User: The target is a MqsR family toxin, from a type II toxin-antitoxin system in the Terrabacteria group, and the sequence may be just one domain of it.
Target sequence: MVSEEEVVQFLKEVKKLIGEGKWDFIPRKKNLKGLAELGLTIPLAKREILSLALKHYDRGPLEDKDRPGQIWEFIKNIEMQEAYIKLKINQQGCVCISFHPSNGPKTLPFAQDKEE
The binder is a 72-residue minibinder.
Starting binder sequence: QEEEEAEERLLEEAVREKFSDLFGPSVTLSRAAFRLAVRRVRRAYEGDDDEAGAEGRSRAIIKATAEEALAQ

Backbone model:
């Protein structure tokens, strides 16, 4: 269902919005602890989002049960830790809902050839 | 602890960026008042409420803390 082009277009829009200053990091406890564990500041976390590529795509678009907007999930290695990144685009821009170490299952349908 | 200090610094960063419209040139908070506001905002994001609710409460907290500081 989700094509490579759809992921690339989402990432282009994310990067455009961040470049326009339309970026929102949700400072809930899990995200603050997550960045601290990853050794990141919020500006550094923004740089990691700006370098997201097709291969980091994991899942989405997913419906946000209680809220409007669709969720896109990415997994990226940052200094030997896998980071889970959850993004949404709303009327105010790109929202980073989650940014913390990943320990859950991974899909990564567009990563380079896997096992084998 | 070191982790709690790192988290607090990250929250200060987020508050300055996220609520920058409340800290324009005509509004000045002392360092102590700002840190108090940040600590109160931290509690707003610890609840079970969604992000929009926490943001609204955080704006009210920052405004109230600024008013307290000006009344002193």
């Amino acid at each position: 269902m989700v094509s490579e082009e759809e992921v690339v277009q989402f990432l282009k829009e994310v990067k455009k919005l961040i470049g326009e200053g339309k970026w929102d990091f949700i400072p809930r406890k899990k995200n603050l602890k997550g960045l601290a564990e990853l050794g990141l500041t919020i500006p550094l976390a923004k740089r990691e989002i700006l370098s997201l590529a097709l291969k980091h795509y994991d899942r989405g678009p997913l419906e946000d049960k209680d809220r409007p907007g669709q969720i896109w999930e990415f997994i990226k290695n940052i200094e030997m830790q896998e980071a889970y990144i959850k993004l949404k685009i709303n009327q105010q821009g790109c929202v980073c809902i989650s940014f913390h170490p990943s320990n859950g299952p991974k899909t990564l349908p567009f990563a380079q050839d896997k096992e084998e | 602890q070191e982790e709690e200090e790192a988290e607090e610094r990250l929250l200060e960063e987020a508050v300055r960026e996220k609520f920058s419209d409340l800290f324009g040139p005509s509004v000045t908070l002392s360092r102590a008042a700002f840190r108090l506001a940040v600590r109160r905002v931290r509690r707003a994001y610890e609840g079970d409420d969604d992000e929009a609710g926490a943001e609204g409460r955080s704006r009210a907290i920052i405004k109230a803390t600024a008013e307290e500081a000006l009344a002193q």
What kind of surface does it have to recognize?

Advisor: MqsR toxins are known as RNA-cutting enzymes held in check by a partner antitoxin. The site here mixes greasy and charged ground. Target Leu32, Leu35, Ala36, Thr41 and Ile42 form a largely nonpolar patch, and Ile26 and Pro27 offer another. Around them lie many positive residues, including Arg28, Lys29, Lys33, Lys86 and Lys88, with a few acids such as Asp24 and Glu37. The starting binder lays its first helix along much of this, with Leu10 on the first patch and Glu7 in a salt bridge with target Lys29. Tyr45, on its second helix, covers Ile26 and Pro27. Structures and binding outcomes alike are computed predictions, not measurements.

User: The first step combines E3R + L10F + A14E + E17M, all on helix 1. What happens?

Advisor: Predicted binding is essentially unchanged, so the starting design stays the best design so far. Phe10 keeps Leu35 and Ala36 but loses Leu32 and Thr41. Arg3 swaps one like-charge neighbor, target Glu37, for another, Lys33. Glu14 reaches Phe25 and Ile42 but sits near the like-charged Asp24, while Met17 has no lasting contact. The binder also shifts, so these gains and losses can't be assigned to single changes.

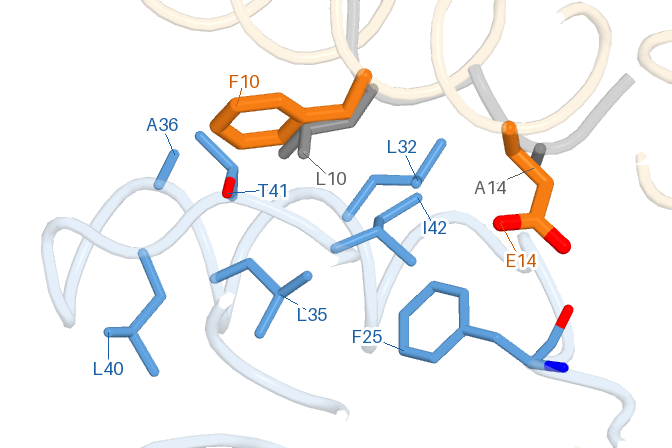
Changes L10F and A14E near target Leu35, Ala36, Phe25 and Ile42, with the old side chains gray, the new ones orange and the target's residues blue. Dashes in these pictures mark polar contacts in a single prediction; the text goes by what most predictions agree on, which may be fewer bonds.

User: Next is R42H alone, on helix 2. Arg42 sits near target Lys29, positive beside positive. Does histidine suit the spot?

Advisor: Predicted binding is reduced, and Arg42 stays. Easing a like-charge clash might have seemed helpful, but it isn't rewarded here. The model doesn't place the variant reliably enough to read new contacts, so the reason remains open.

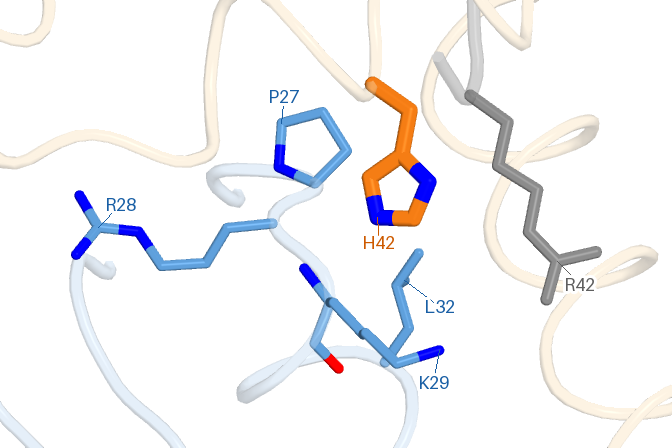
Change R42H near target Arg28, Lys29 and Leu32.

User: What about E13Q on helix 1, which removes a negative charge but keeps the side chain's size?

Advisor: Predicted binding is unchanged, and Glu13 is kept. Both side chains hydrogen-bond to the backbone of target Ile42 and rest against that residue. The likely reading is that this spot needs a polar group of this size more than it needs a charge.

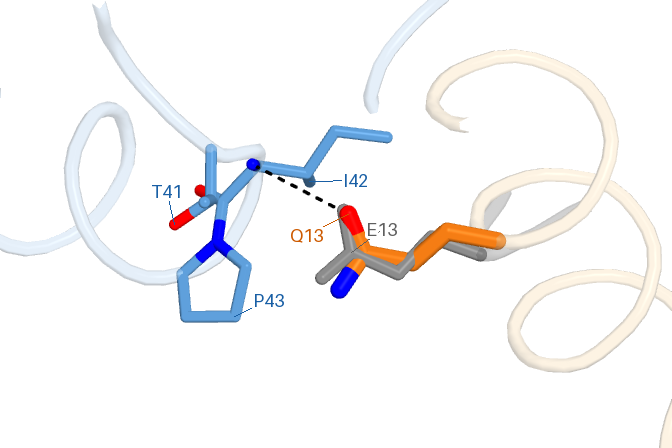
Change E13Q beside target Thr41, Ile42 and Pro43.

User: The next step is L10M, one nonpolar side chain for another on helix 1. Is it tolerated?

Advisor: Predicted binding is reduced, so Leu10 remains. Leucine touches target Leu32, Leu35, Ala36 and Thr41, but methionine's contacts can't be read with confidence. Since both are nonpolar and similar in size, the contacts don't explain the drop.

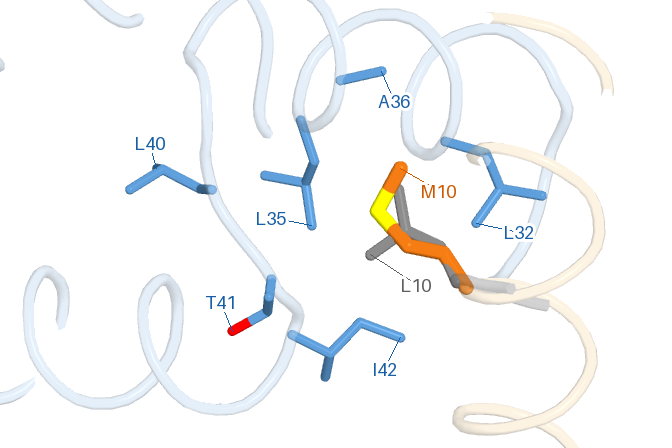
Change L10M at the patch of target Leu32, Leu35, Ala36 and Ile42.

User: Now Y45R on helix 2, where the tyrosine covers target Ile26 and Pro27. Could arginine do that job?

Advisor: It's predicted to do it less well: binding is reduced, and Tyr45 stays. No dependable arrangement emerges for Arg45. A plausible reason is that a charged side chain replaces an aromatic one over a nonpolar patch, with target Arg28 close by.

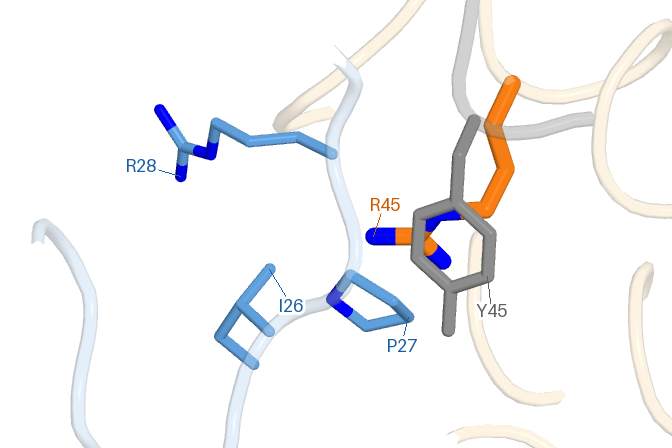
Change Y45R near target Ile26, Pro27 and Arg28, with the variant laid onto the earlier design's pose.

User: E7K reverses a charge on helix 1. How does lysine fare there?

Advisor: Predicted binding is reduced, and the change is not kept. Glu7 makes a salt bridge with target Lys29 and also lies against Leu32 and Lys33. The variant's own contacts are uncertain, but lysine would bring positive charge to positive ground, which probably counts against it.

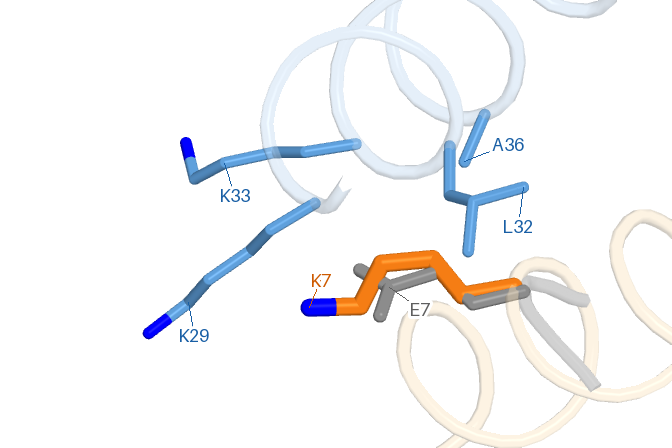
Change E7K among target Lys29, Leu32 and Lys33.

User: And E7L, which drops the charge and offers a greasy side chain to Leu32 instead?

Advisor: Binding is again predicted to be reduced, so the best design so far still carries Glu7. The new contacts can't be read reliably here either. Leucine cannot pair with Lys29, and losing that option is a likely cost.

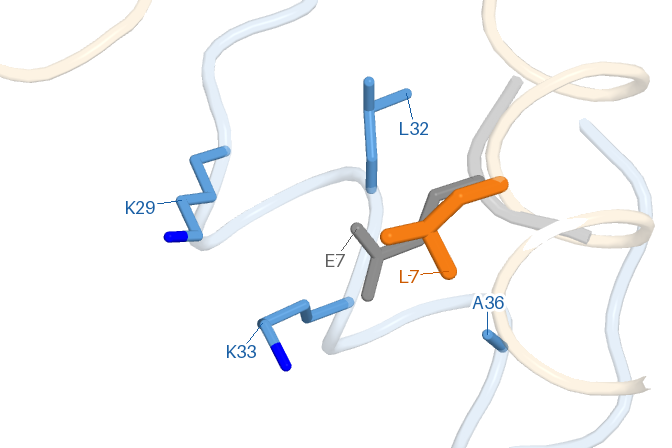
Change E7L among target Lys29, Leu32 and Lys33.

User: Next, A14W puts a large aromatic where a small alanine touches target Pro27 from helix 1. Is there room?

Advisor: Predicted binding is improved, and A14W is carried forward. Trp14 covers Phe25, Pro27 and Ile42, and its side chain hydrogen-bonds to the backbone of Phe25. The binder shifts: Glu55 gains a hydrogen bond to target Asn90, while Glu13 lets go of Ile42. The larger nonpolar contact probably helps.

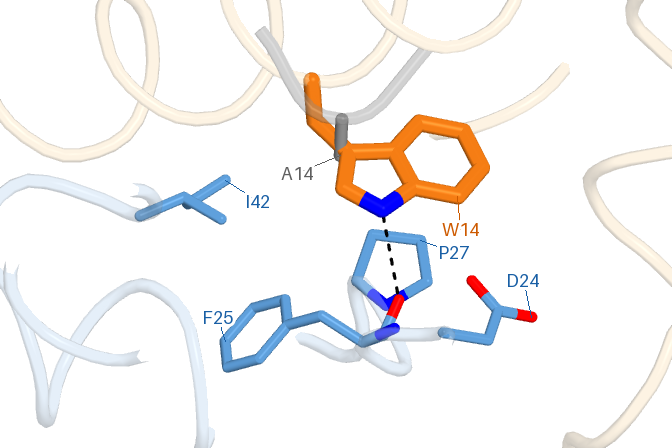
Change A14W near target Phe25, Pro27 and Ile42.

User: With Trp14 in place, the next step is E51Y in a loop. What does tyrosine do there?

Advisor: Predicted binding is improved, so E51Y joins A14W in the best design so far. That isn't obvious from the contacts. Glu51 had salt bridges with target Arg28 and Lys86 and a hydrogen bond to Ser98, whereas Tyr51 rests on Ile26 and Ile97. Aromatic contact with those two may compensate, but the whole binder also moves, and Leu11 regains Pro27.

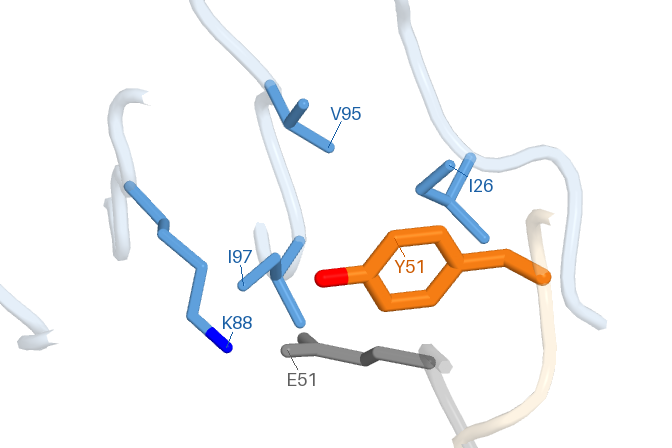
Change E51Y near target Ile26 and Ile97, with the old binder laid onto the new pose.

User: L11V trims a helix 1 side chain that touches target Pro27 and Leu32. Does the smaller one suffice?

Advisor: Predicted binding is reduced, and Leu11 stays. Val11 still meets Leu32 but no longer Pro27, which suggests the shorter side chain gives up useful reach. A new salt bridge between binder Glu4 and target Lys29 doesn't make up for it.

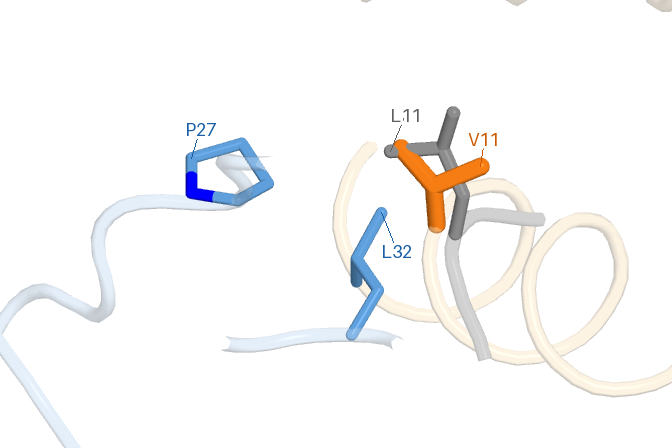
Change L11V at target Pro27 and Leu32.

User: Now a combined step: K18Q + S20D + D21N at the end of helix 1, plus Y51E, which returns the loop residue to glutamate. How does the set do?

Advisor: Predicted binding is improved, and all four changes are carried forward. Gln18 gives up the salt bridge Lys18 had with target Asp24. Asp20 touches nothing steadily, as Ser20 did before it. Asn21 gains a side-chain hydrogen bond to the backbone of target Gly21, and Glu51 has no lasting contact in this model. The binder moves again, restoring Glu13's hydrogen bond to Ile42 and bringing Leu10 onto it. Those gains may contribute, but no single change can claim the result.

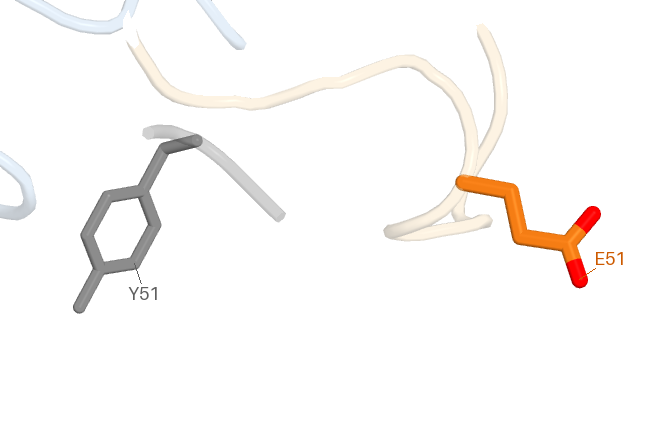
Change Y51E, with the old binder laid onto the new pose and no target residue close enough to be drawn.

User: Another combination follows: E7Y + Q18R on helix 1, A54I in a loop and R59K on helix 3. What is the outcome?

Advisor: Predicted binding is greatly reduced, and none of the four is kept. Tyr7 still lies on Lys29, Leu32 and Lys33, but the salt bridge with Lys29 is gone. Arg18 gains one with target Asp24, Ile54 nearly loses Ile26, and Lys59 drops Arg59's contact with Asp24. Glu13 also loses its hydrogen bond to Ile42. The missing Glu7 charge may be part of the problem, but the changes were not separated.

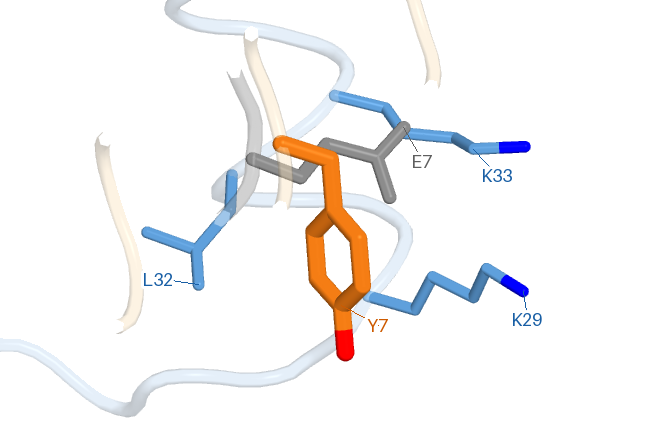
Change E7Y near target Lys29, Leu32 and Lys33.

User: Back to a single change, L10T. Leu10 now touches Leu32, Leu35, Ala36, Thr41 and Ile42. What does threonine keep?

Advisor: Only Leu32 and Ile42, and predicted binding is reduced, so Leu10 stays. Threonine is smaller and more polar, which probably leaves the nonpolar patch less well covered. Asn21 also loses its hydrogen bond to Gly21.

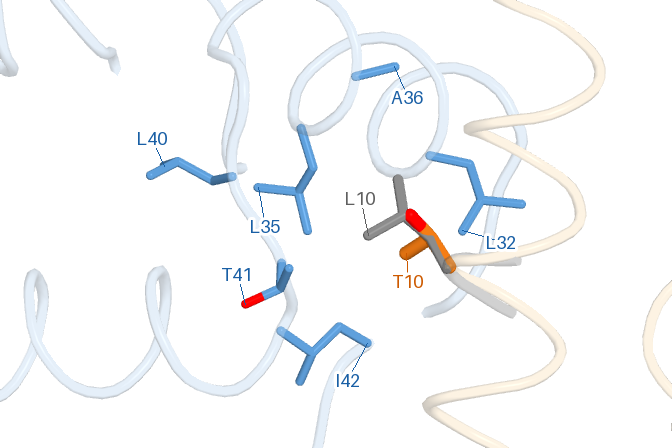
Change L10T at the patch of target Leu32, Leu35, Ala36, Thr41 and Ile42.

User: E55F is in a loop, where Glu55 pairs with target Lys88, hydrogen-bonds to Asn90 and sits near the like-charged Asp64. Can an aromatic replace all that?

Advisor: Predicted binding is unchanged, so the best design so far keeps Glu55. Phe55 trades those polar links for broad contact with target Lys22, Trp23, Asp24, Gln92, Gly93 and Cys94. Elsewhere, Glu13 and Leu10 lose Ile42. The new contact and the lost ones may roughly cancel.

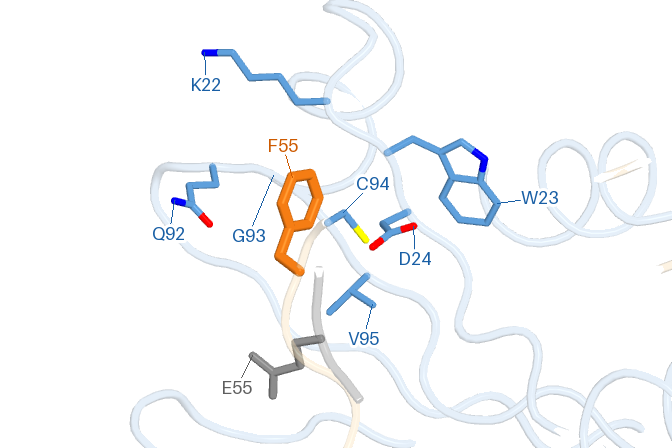
Change E55F near target Trp23, Asp24, Gln92 and Cys94.

User: L10A cuts the Leu10 side chain down to almost nothing. Does that matter?

Advisor: Predicted binding is reduced, and the change is dropped. Ala10 has only marginal contact with Leu32 and Ile42 and none with Leu35, Ala36 or Thr41. The lost nonpolar bulk is the likely reason.

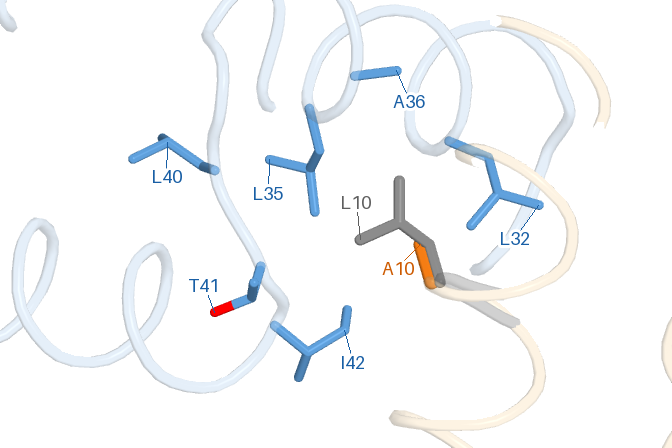
Change L10A at the patch of target Leu32, Leu35, Ala36, Thr41 and Ile42.

User: And L10E, which puts a negative charge at the same position?

Advisor: Predicted binding is greatly reduced, so Leu10 remains. Glu10 touches Thr41 and Ile42 and hydrogen-bonds to Ile42's backbone, but Glu13 loses its own bond there, and Leu32, Leu35 and Ala36 are left uncovered. A charge probably suits this nonpolar patch badly. New contacts from the loops to Arg28 and Arg67 don't rescue it.

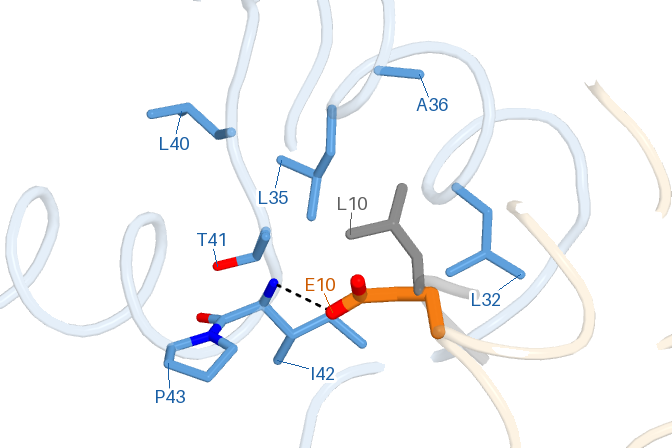
Change L10E at the patch of target Leu32, Leu35, Ala36, Thr41 and Ile42.

User: The next step is W14A, taking the tryptophan back to alanine while the other carried changes stay. What follows?

Advisor: Predicted binding is improved, and W14A is carried forward. Trp14 touched target Trp23, Asp24, Phe25, Pro27 and Ile42; Ala14 keeps only Ile42. In exchange, Asp49 gains a salt bridge with Arg28 and a hydrogen bond to Lys30's backbone, and Asn21 now bonds to Trp23's backbone. Perhaps the smaller side chain lets the neighbors settle better, though Glu7's salt bridge with Lys29 is lost in this model.

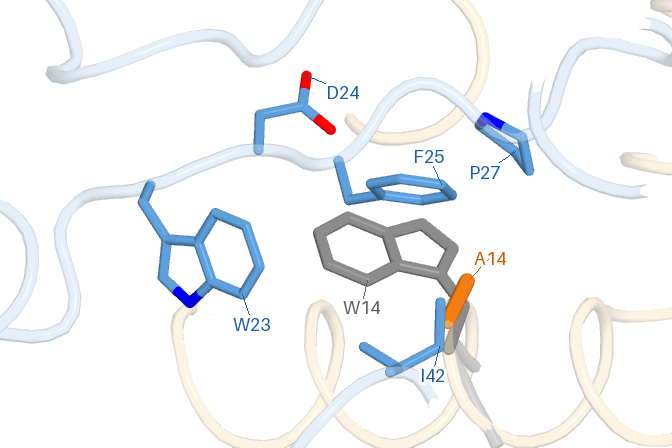
Change W14A near target Trp23, Asp24, Phe25, Pro27 and Ile42.

User: Where does that leave the design overall?

Advisor: This last version is the best overall, with predicted binding greatly improved over the start. Positions 14 and 51 are back to their original residues, so it differs from the start only by K18Q + S20D + D21N.
Final binder sequence: QEEEEAEERLLEEAVREQFDNLFGPSVTLSRAAFRLAVRRVRRAYEGDDDEAGAEGRSRAIIKATAEEALAQ

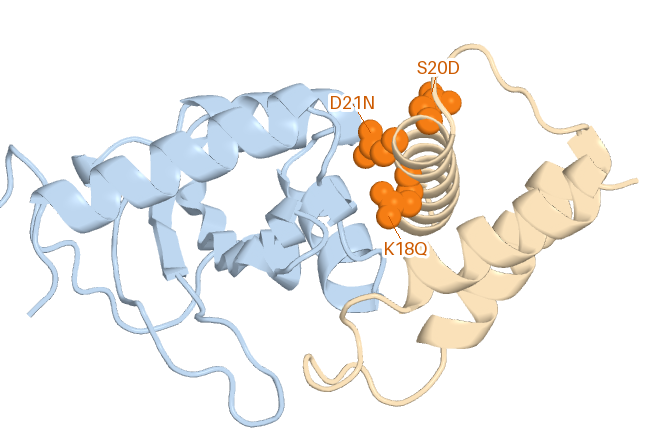
The whole final complex, with the target pale blue, the binder pale orange and the side chains that differ from the start, at positions 18, 20 and 21, as orange spheres.

User: So what does this target want from a binder?

Advisor: The predictions favor a first helix with leucine at position 10, over target Leu32, Leu35, Ala36, Thr41 and Ile42. Methionine, threonine and alanine all do worse there, and glutamate much worse; phenylalanine was only tried in a combination that broke even. Leucine also beats valine at position 11, by Pro27 and Leu32.

Around that core, they favor side chains that answer the target's charges and exposed backbone. Glu7 is better kept than replaced by lysine or leucine, even though its salt bridge with Lys29 comes and goes between models. Position 13 accepts glutamate or glutamine beside Ile42. Tyr45 suits Ile26 and Pro27 better than arginine does, and Arg42 is best left alone, for reasons the contacts don't show.

Some positions depend on their surroundings. At 14, tryptophan helps in the early design and alanine in the later one. At 51, tyrosine helps at first, yet the return to glutamate comes within an improving set, and in the final model Glu51 again pairs with Arg28 and Lys86. Position 55 takes glutamate or phenylalanine about equally. Gln18, Asp20 and Asn21 are favored as a group, with their separate shares unknown.

What to avoid is charge on the Leu10 patch, loss of nonpolar bulk at 10 or 11, and extra positive charge facing the target's lysines at position 7. It also pays to retest a helpful change once its neighbors have moved.